Interviewer: The target is an acyl carrier protein from Phyllobacteriaceae, with the sequence MDPDTARQQIRDKITALAESLGNKADGLGDDDFIPQLDILDSAATMELIMWLEQTYGISIPDDDLTIENFGTINLIAGYVTKNG

The starting minibinder is STEEEMRRLLDLLPYAIKYLRENAGEEEDVEEELEAVVEAIVRAAEQYTPDPDRLRRVLRRFLRRRLRRRAA

The two are predicted to dock like this:
Amino acid sequence: MDPDTARQQIRDKITALAESLGNKADGLGDDDFIPQLDILDSAATMELIMWLEQTYGISIPDDDLTIENFGTINLIAGYVTKNG
Amino acid sequence: STEEEMRRLLDLLPYAIKYLRENAGEEEDVEEELEAVVEAIVRAAEQYTPDPDRLRRVLRRFLRRRLRRRAA
């Protein structure tokens, strides 16, 4: 899959999750560390992980579930394109 | 902070999944053990999460998905 397409899909999902919490993700950059922005809570983060597995057909090992692996759009896109 | 809450939760998940796999019998109380684990995690996180009921629902769904994946 084209990495630019993956990044846009991931940005759209994060924006939707943040908006469902009453937060705004306008201007979210590809290298912004999302946990520090306080736009998602833990529930939304788990929803994002489940969505990533379903959308990209991957199984993320339990030990890979770290904010260092999934903290930015670029990191998430890189992970799912390498493993998908 | 949200970062600290996320880190703590994600660090606990592998242990919670392992516990459930090791302590749930084939026909026994998988759901009872699942609910006990979900409630323990929600209780630990409730002062940090804006919506404990949503966390409970999402965590339950997340753990069930992980248990089914590993059991198959």

Designer: All structures and binding effects here are computed estimates that experiments would have to confirm.

Interviewer: What happens with L9F and I17M together?

Designer: The variant is more likely to bind, by the model, and becomes the baseline. In the binder's first helix, Leu9 lies against the target's Ser42 and Met46, while Phe9 rests on Met46 alone. Met17 keeps Ile17's contact with target Asp62, and binder Leu13 newly meets target Leu65. An aromatic ring may suit the flexible, nonpolar Met46, but neither swap can be credited separately.

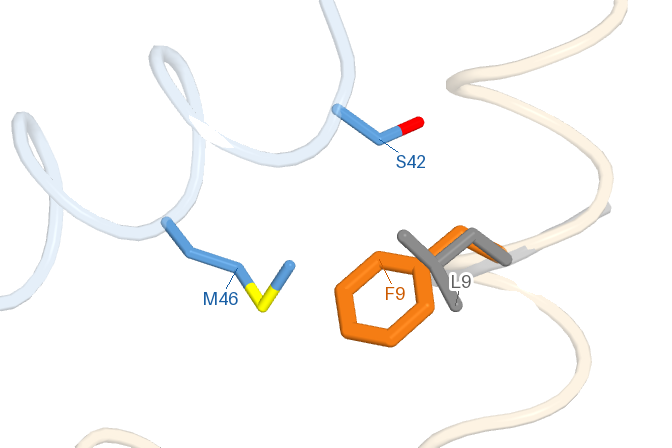
L9F is shown with the old side chain in gray, the new one in orange, and target Ser42 and Met46 in blue. Only one of the repeated predictions is pictured each time, with dashes for its possible hydrogen bonds; the discussion ignores those that don't recur across predictions.

Interviewer: What about L10F, next door?

Designer: It is predicted to be harmless, with no gain, so Leu10 stays. The leucine touches the target's Leu65 and Thr66, whereas phenylalanine reaches Thr45, Ile49, Leu65 and Ile67. This largely nonpolar patch seems to accept a ring without rewarding it.

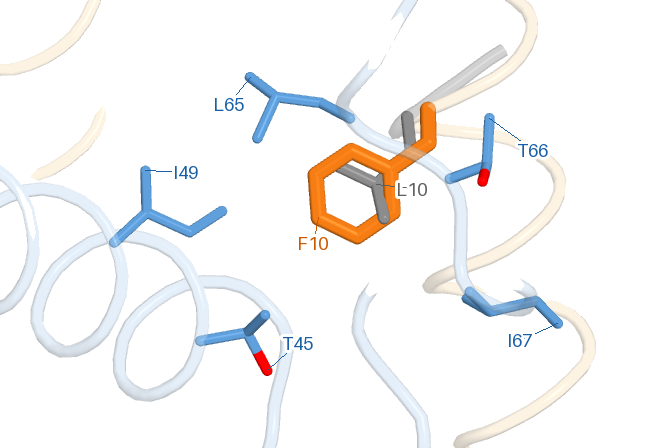
L10F is shown with target Thr45, Ile49, Leu65, Thr66 and Ile67.

Interviewer: And R7V, in the same helix?

Designer: The model rates it less likely to bind. Binder Arg7 leans on the target's Ile67 and forms a salt bridge with Glu68. Valine keeps only Ile67, and binder Leu10 also loses its contacts. The missing charge pair is a plausible cause.

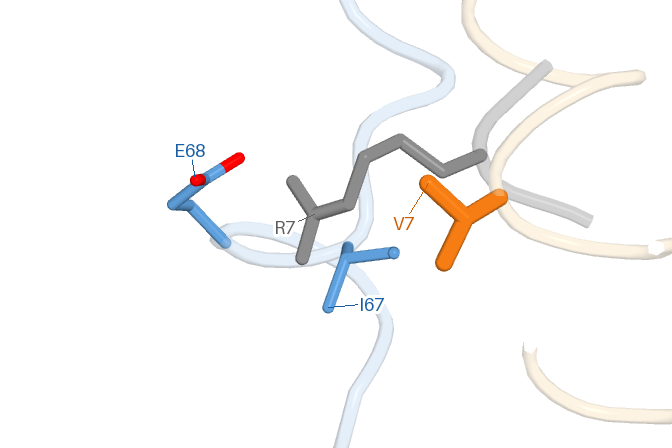
R7V is shown with target Ile67 and Glu68.

Interviewer: How does R7Y compare with the baseline?

Designer: It too is predicted to be harmful. Tyrosine also touches target Ile67 but has no charge to offer Glu68. With both a small and a large replacement faring worse, charge probably matters more than bulk, and Arg7 stays.

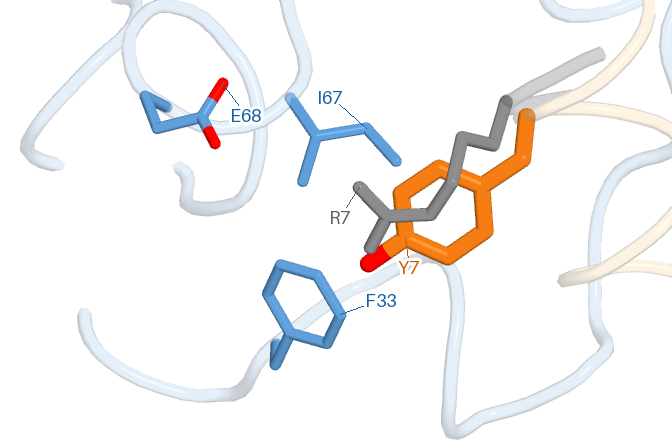
R7Y is shown with target Phe33, Ile67 and Glu68.

Interviewer: What does P14R do?

Designer: This swap is predicted to be helpful and joins Phe9 and Met17 in the baseline. Pro14, within the binder's first helix, touches only the target's Asp62. Arginine extends along Asp62, Asp63 and Leu65 and hydrogen-bonds to the Leu65 backbone. Positive charge likely suits this acidic stretch, and removing a proline may also steady the helix.

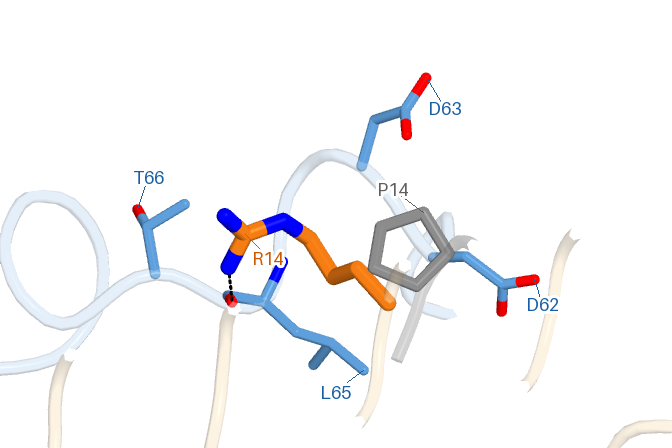
P14R is shown with target Asp62, Asp63, Leu65 and Thr66.

Interviewer: What about L55D with R65H, in the binder's third helix?

Designer: That variant is less likely to bind, by the model, and is dropped. Leu55 sits against the target's Ser42 and Ala43, while aspartate only grazes Ala43 and Met46. His65 keeps Arg65's contact with target Met50, but loses Gln54 and trades the Glu53 salt bridge for a hydrogen bond. An added acid near an acidic target or the lost charge pair could each be responsible.

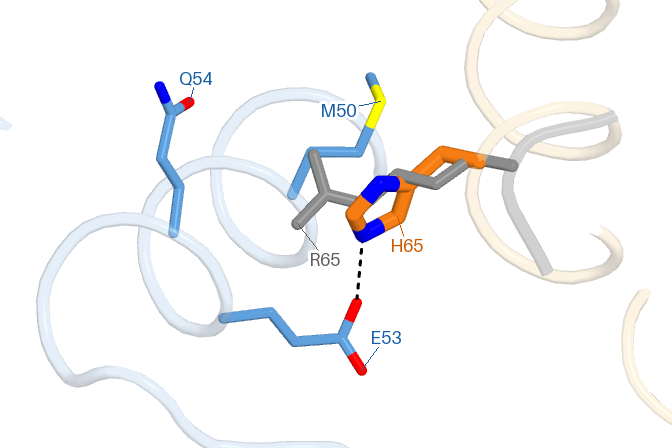
R65H is shown with target Met50, Glu53 and Gln54.

Interviewer: And K18R, back in the first helix?

Designer: Predicted binding is about unchanged, so Lys18 stays. The lysine makes no consistent contact with the target, and arginine merely brushes its Asp63. Exchanging positive residues at the rim apparently matters little.

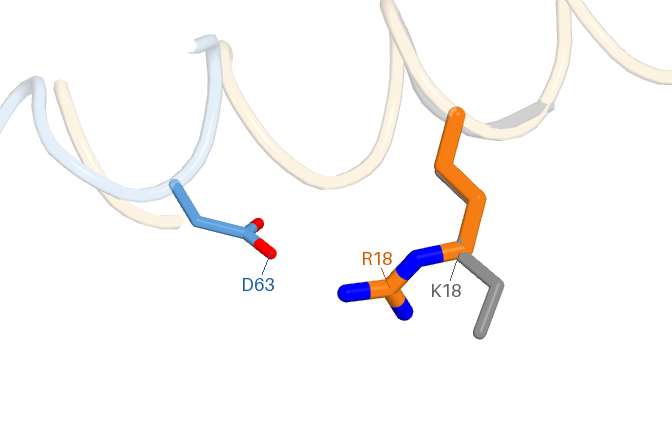
K18R is shown with target Asp63.

Interviewer: How do M6Q and R66K fare together?

Designer: The pair is predicted to be harmless but no better, and the baseline stands. Gln6 replaces Met6's contacts with the target's Asp41 and Thr45 with a hydrogen bond to the Leu40 backbone. In the third helix, Lys66 keeps Arg66's salt bridge to target Glu53 and hydrogen bond to the Ile60 backbone, but loses the bridge to Asp62. Binder Arg69 also lets go of Glu53, so some of these charge pairs appear dispensable.

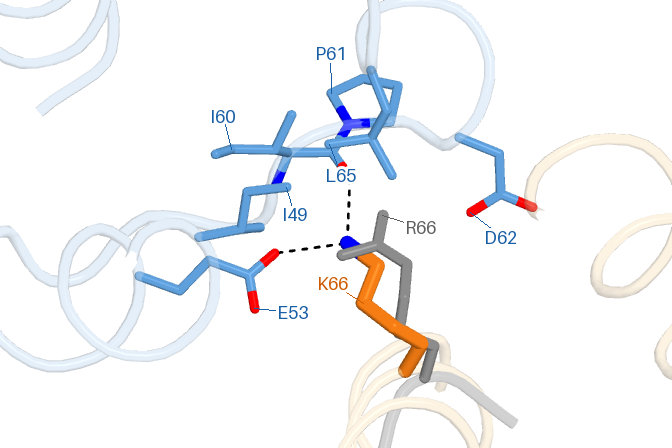
R66K is shown with target Ile49, Glu53, Ile60, Pro61, Asp62 and Leu65.

Interviewer: What about E3F with R65K?

Designer: By the model, binding becomes less likely, so neither is kept. Near the binder's N-terminus, Glu3 lies against the target's Phe33, Pro35 and Ile67, while Phe3 retains only Ile67. Lys65 hardly reaches target Met50 and loses Gln54 and the Glu53 salt bridge. Both variants replacing Arg65 lose that bridge and fare worse, which suggests it matters, though each includes another swap.

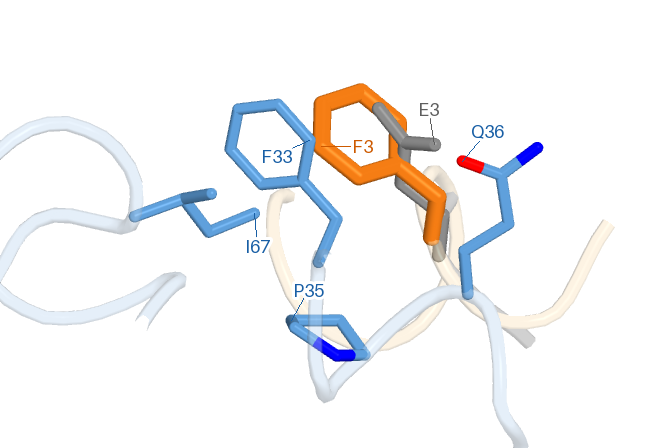
E3F is shown with target Phe33, Pro35, Gln36 and Ile67.

Interviewer: And R69A, near the binder's C-terminus?

Designer: The prediction is neutral, and Arg69 remains. Alanine gives up a salt bridge to the target's Glu53 and a contact with Ser59. Binder Arg65 and Arg66 already pair with Glu53, which may make Arg69 redundant.

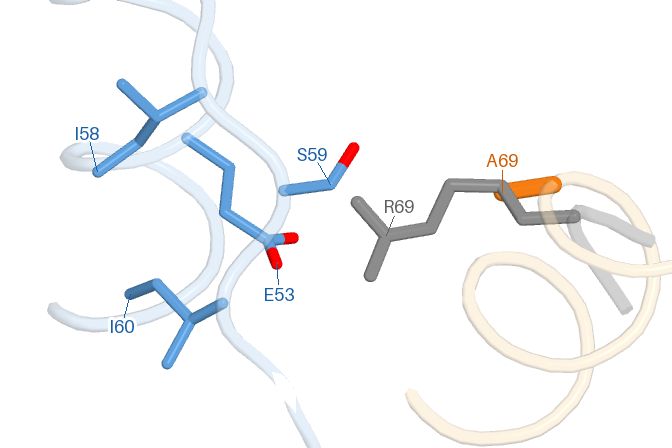
R69A is shown with target Glu53, Ile58, Ser59 and Ile60.

Interviewer: What does R54H do, earlier in that helix?

Designer: It is predicted to be harmless, though not worth adopting. Arg54 pairs with the target's Asp41 and touches Ala43, while histidine only skims Ala43 and Glu47. That salt bridge may be worth little because water competes for charges at an interface's edge.

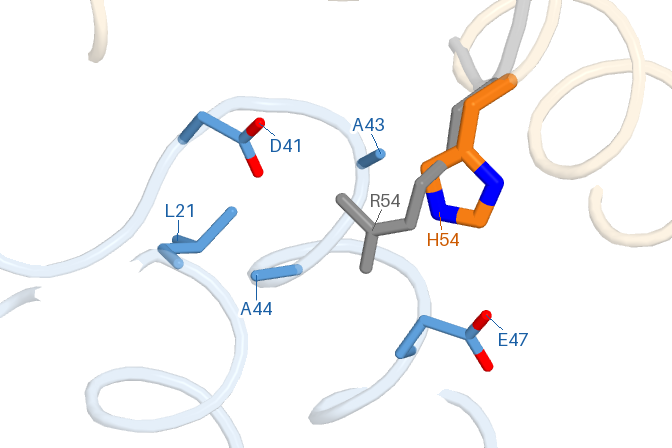
R54H is shown with target Leu21, Asp41, Ala43, Ala44 and Glu47.

Interviewer: What about F9M with R66V?

Designer: The combination is predicted to be harmful and is set aside. Phe9 now touches the target's Ser42 and Met46, but Met9 keeps only Ser42. Val66 loses Arg66's bridges to target Glu53 and Asp62 and its hydrogen bond to the Ile60 backbone. The earlier tolerance of lysine hints that position 66 needs length and charge, but losing Met46 could also explain the result.

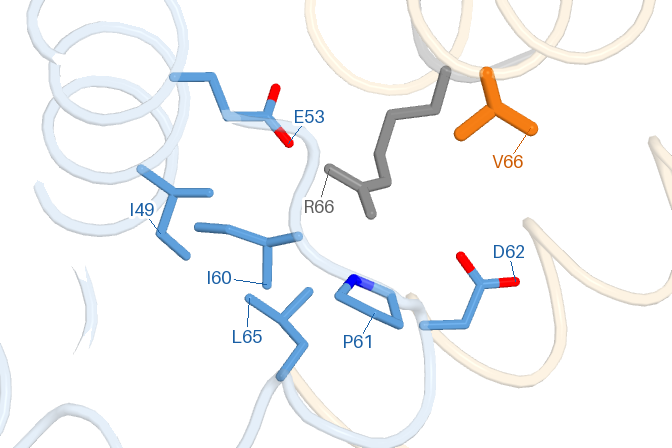
R66V is shown with target Ile49, Glu53, Ile60, Pro61, Asp62 and Leu65.

Interviewer: And R21M, in the first helix?

Designer: The variant is about as likely to bind as the baseline, by the model, so Arg21 stays. Methionine loses the salt bridge to the target's Asp62 and finds no other partner. Binder Arg14 and Arg66 also engage Asp62, perhaps making this bridge expendable.

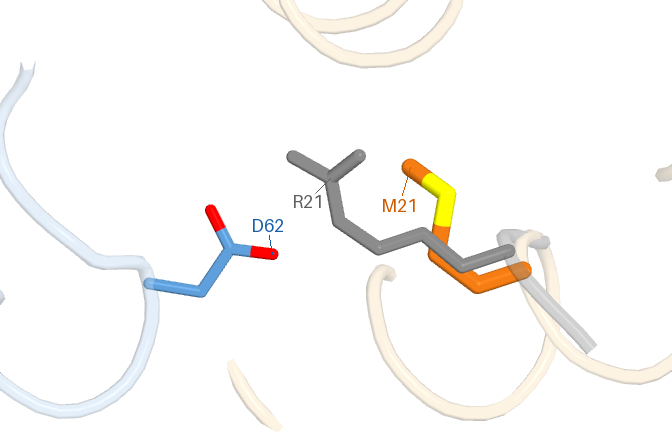
R21M is shown with target Asp62.

Interviewer: How does M17Y with L59Q turn out?

Designer: It is far less likely to bind, by the model, and is discarded. In the baseline, Met17 touches the target's Asp62, and Leu59, in the third helix, touches Met46. The variant cannot be placed reliably on the target, so there are no new contacts to interpret. Tyrosine might crowd its site, or polar glutamine might spoil the nonpolar surface around Met46, but their effects cannot be separated.

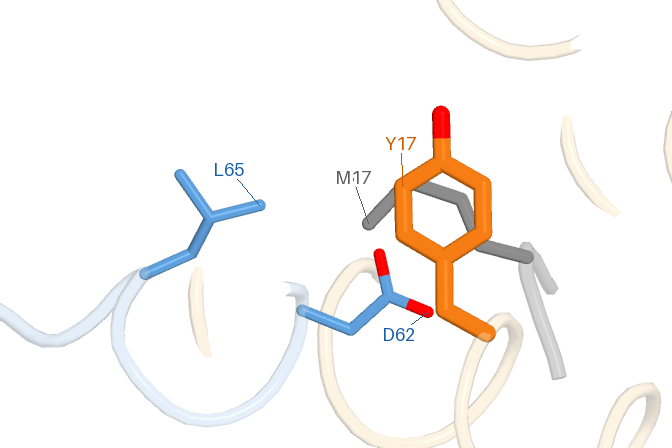
M17Y is shown with target Asp62 and Leu65.

Interviewer: What about R21G with P50D?

Designer: They are predicted to be harmful together and are not kept. Gly21 loses the bridge to the target's Asp62, though binder Arg70 picks one up. Asp50, in a binder loop, loses Pro50's faint contact with target Asp41. The contacts explain little, since R21M loses the same bridge harmlessly. Glycine may loosen the helix, or aspartate may unsettle the loop or repel Asp41.

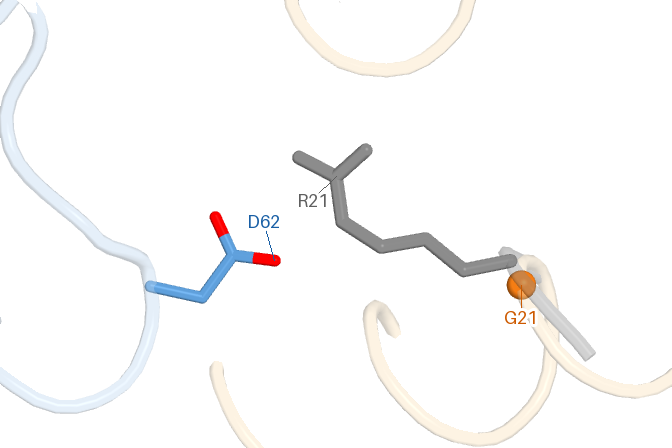
R21G is shown with target Asp62.

Interviewer: And F9S?

Designer: Serine makes binding less likely, by the model, so Phe9 stays. Ser9 hydrogen-bonds to the target's Ser42 but leaves Met46, and binder Leu55 loses touch with Ser42. A small polar group apparently cannot replace nonpolar cover over Met46, which fits the loss of that contact in the F9M variant.

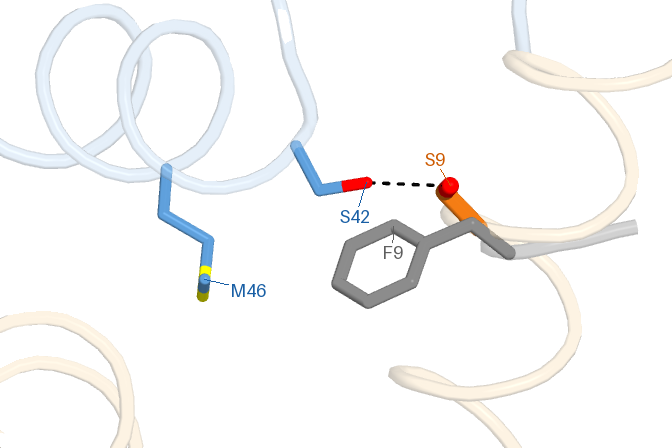
F9S is shown with target Ser42 and Met46.

Interviewer: Which design is best overall?

Designer: The one carrying L9F, P14R and I17M. It is more likely to bind than the start, by the model, and its interface is confidently predicted. Its sequence is STEEEMRRFLDLLRYAMKYLRENAGEEEDVEEELEAVVEAIVRAAEQYTPDPDRLRRVLRRFLRRRLRRRAA

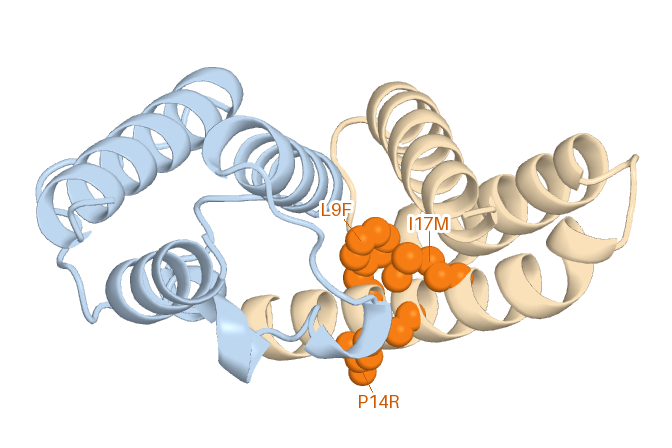
The final complex shows the target in pale blue and the binder in pale orange, with the side chains from L9F, P14R and I17M as orange spheres.

Interviewer: What does this target want from a binder?

Designer: The predictions favor a nonpolar center bordered by positive charges. Binder Phe9, Leu13, Val58, Leu59 and Phe62 surround the target's Met46, with Leu55 beside them on Ser42 and Ala43. Among these, only position 9 is swapped alone, and it prefers a large hydrophobic side chain to serine.

Around that center, the best-supported charges are binder Arg7, pairing with target Glu68, and Arg14, lying along Asp62 and Asp63 while bonding to the Leu65 backbone. Paired swaps more tentatively favor arginine at binder position 65 and arginine or lysine at 66, both facing target Glu53, along with methionine at 17. Binder positions 10, 18, 21, 54 and 69 each tolerate a substitution, so extra contacts there need not help.

The predictions argue against removing the charge at position 7 or putting serine at 9. With less certainty about the individual swaps, they also discourage polar residues at 55 and 59, tyrosine at 17, and glycine at 21 combined with aspartate at 50.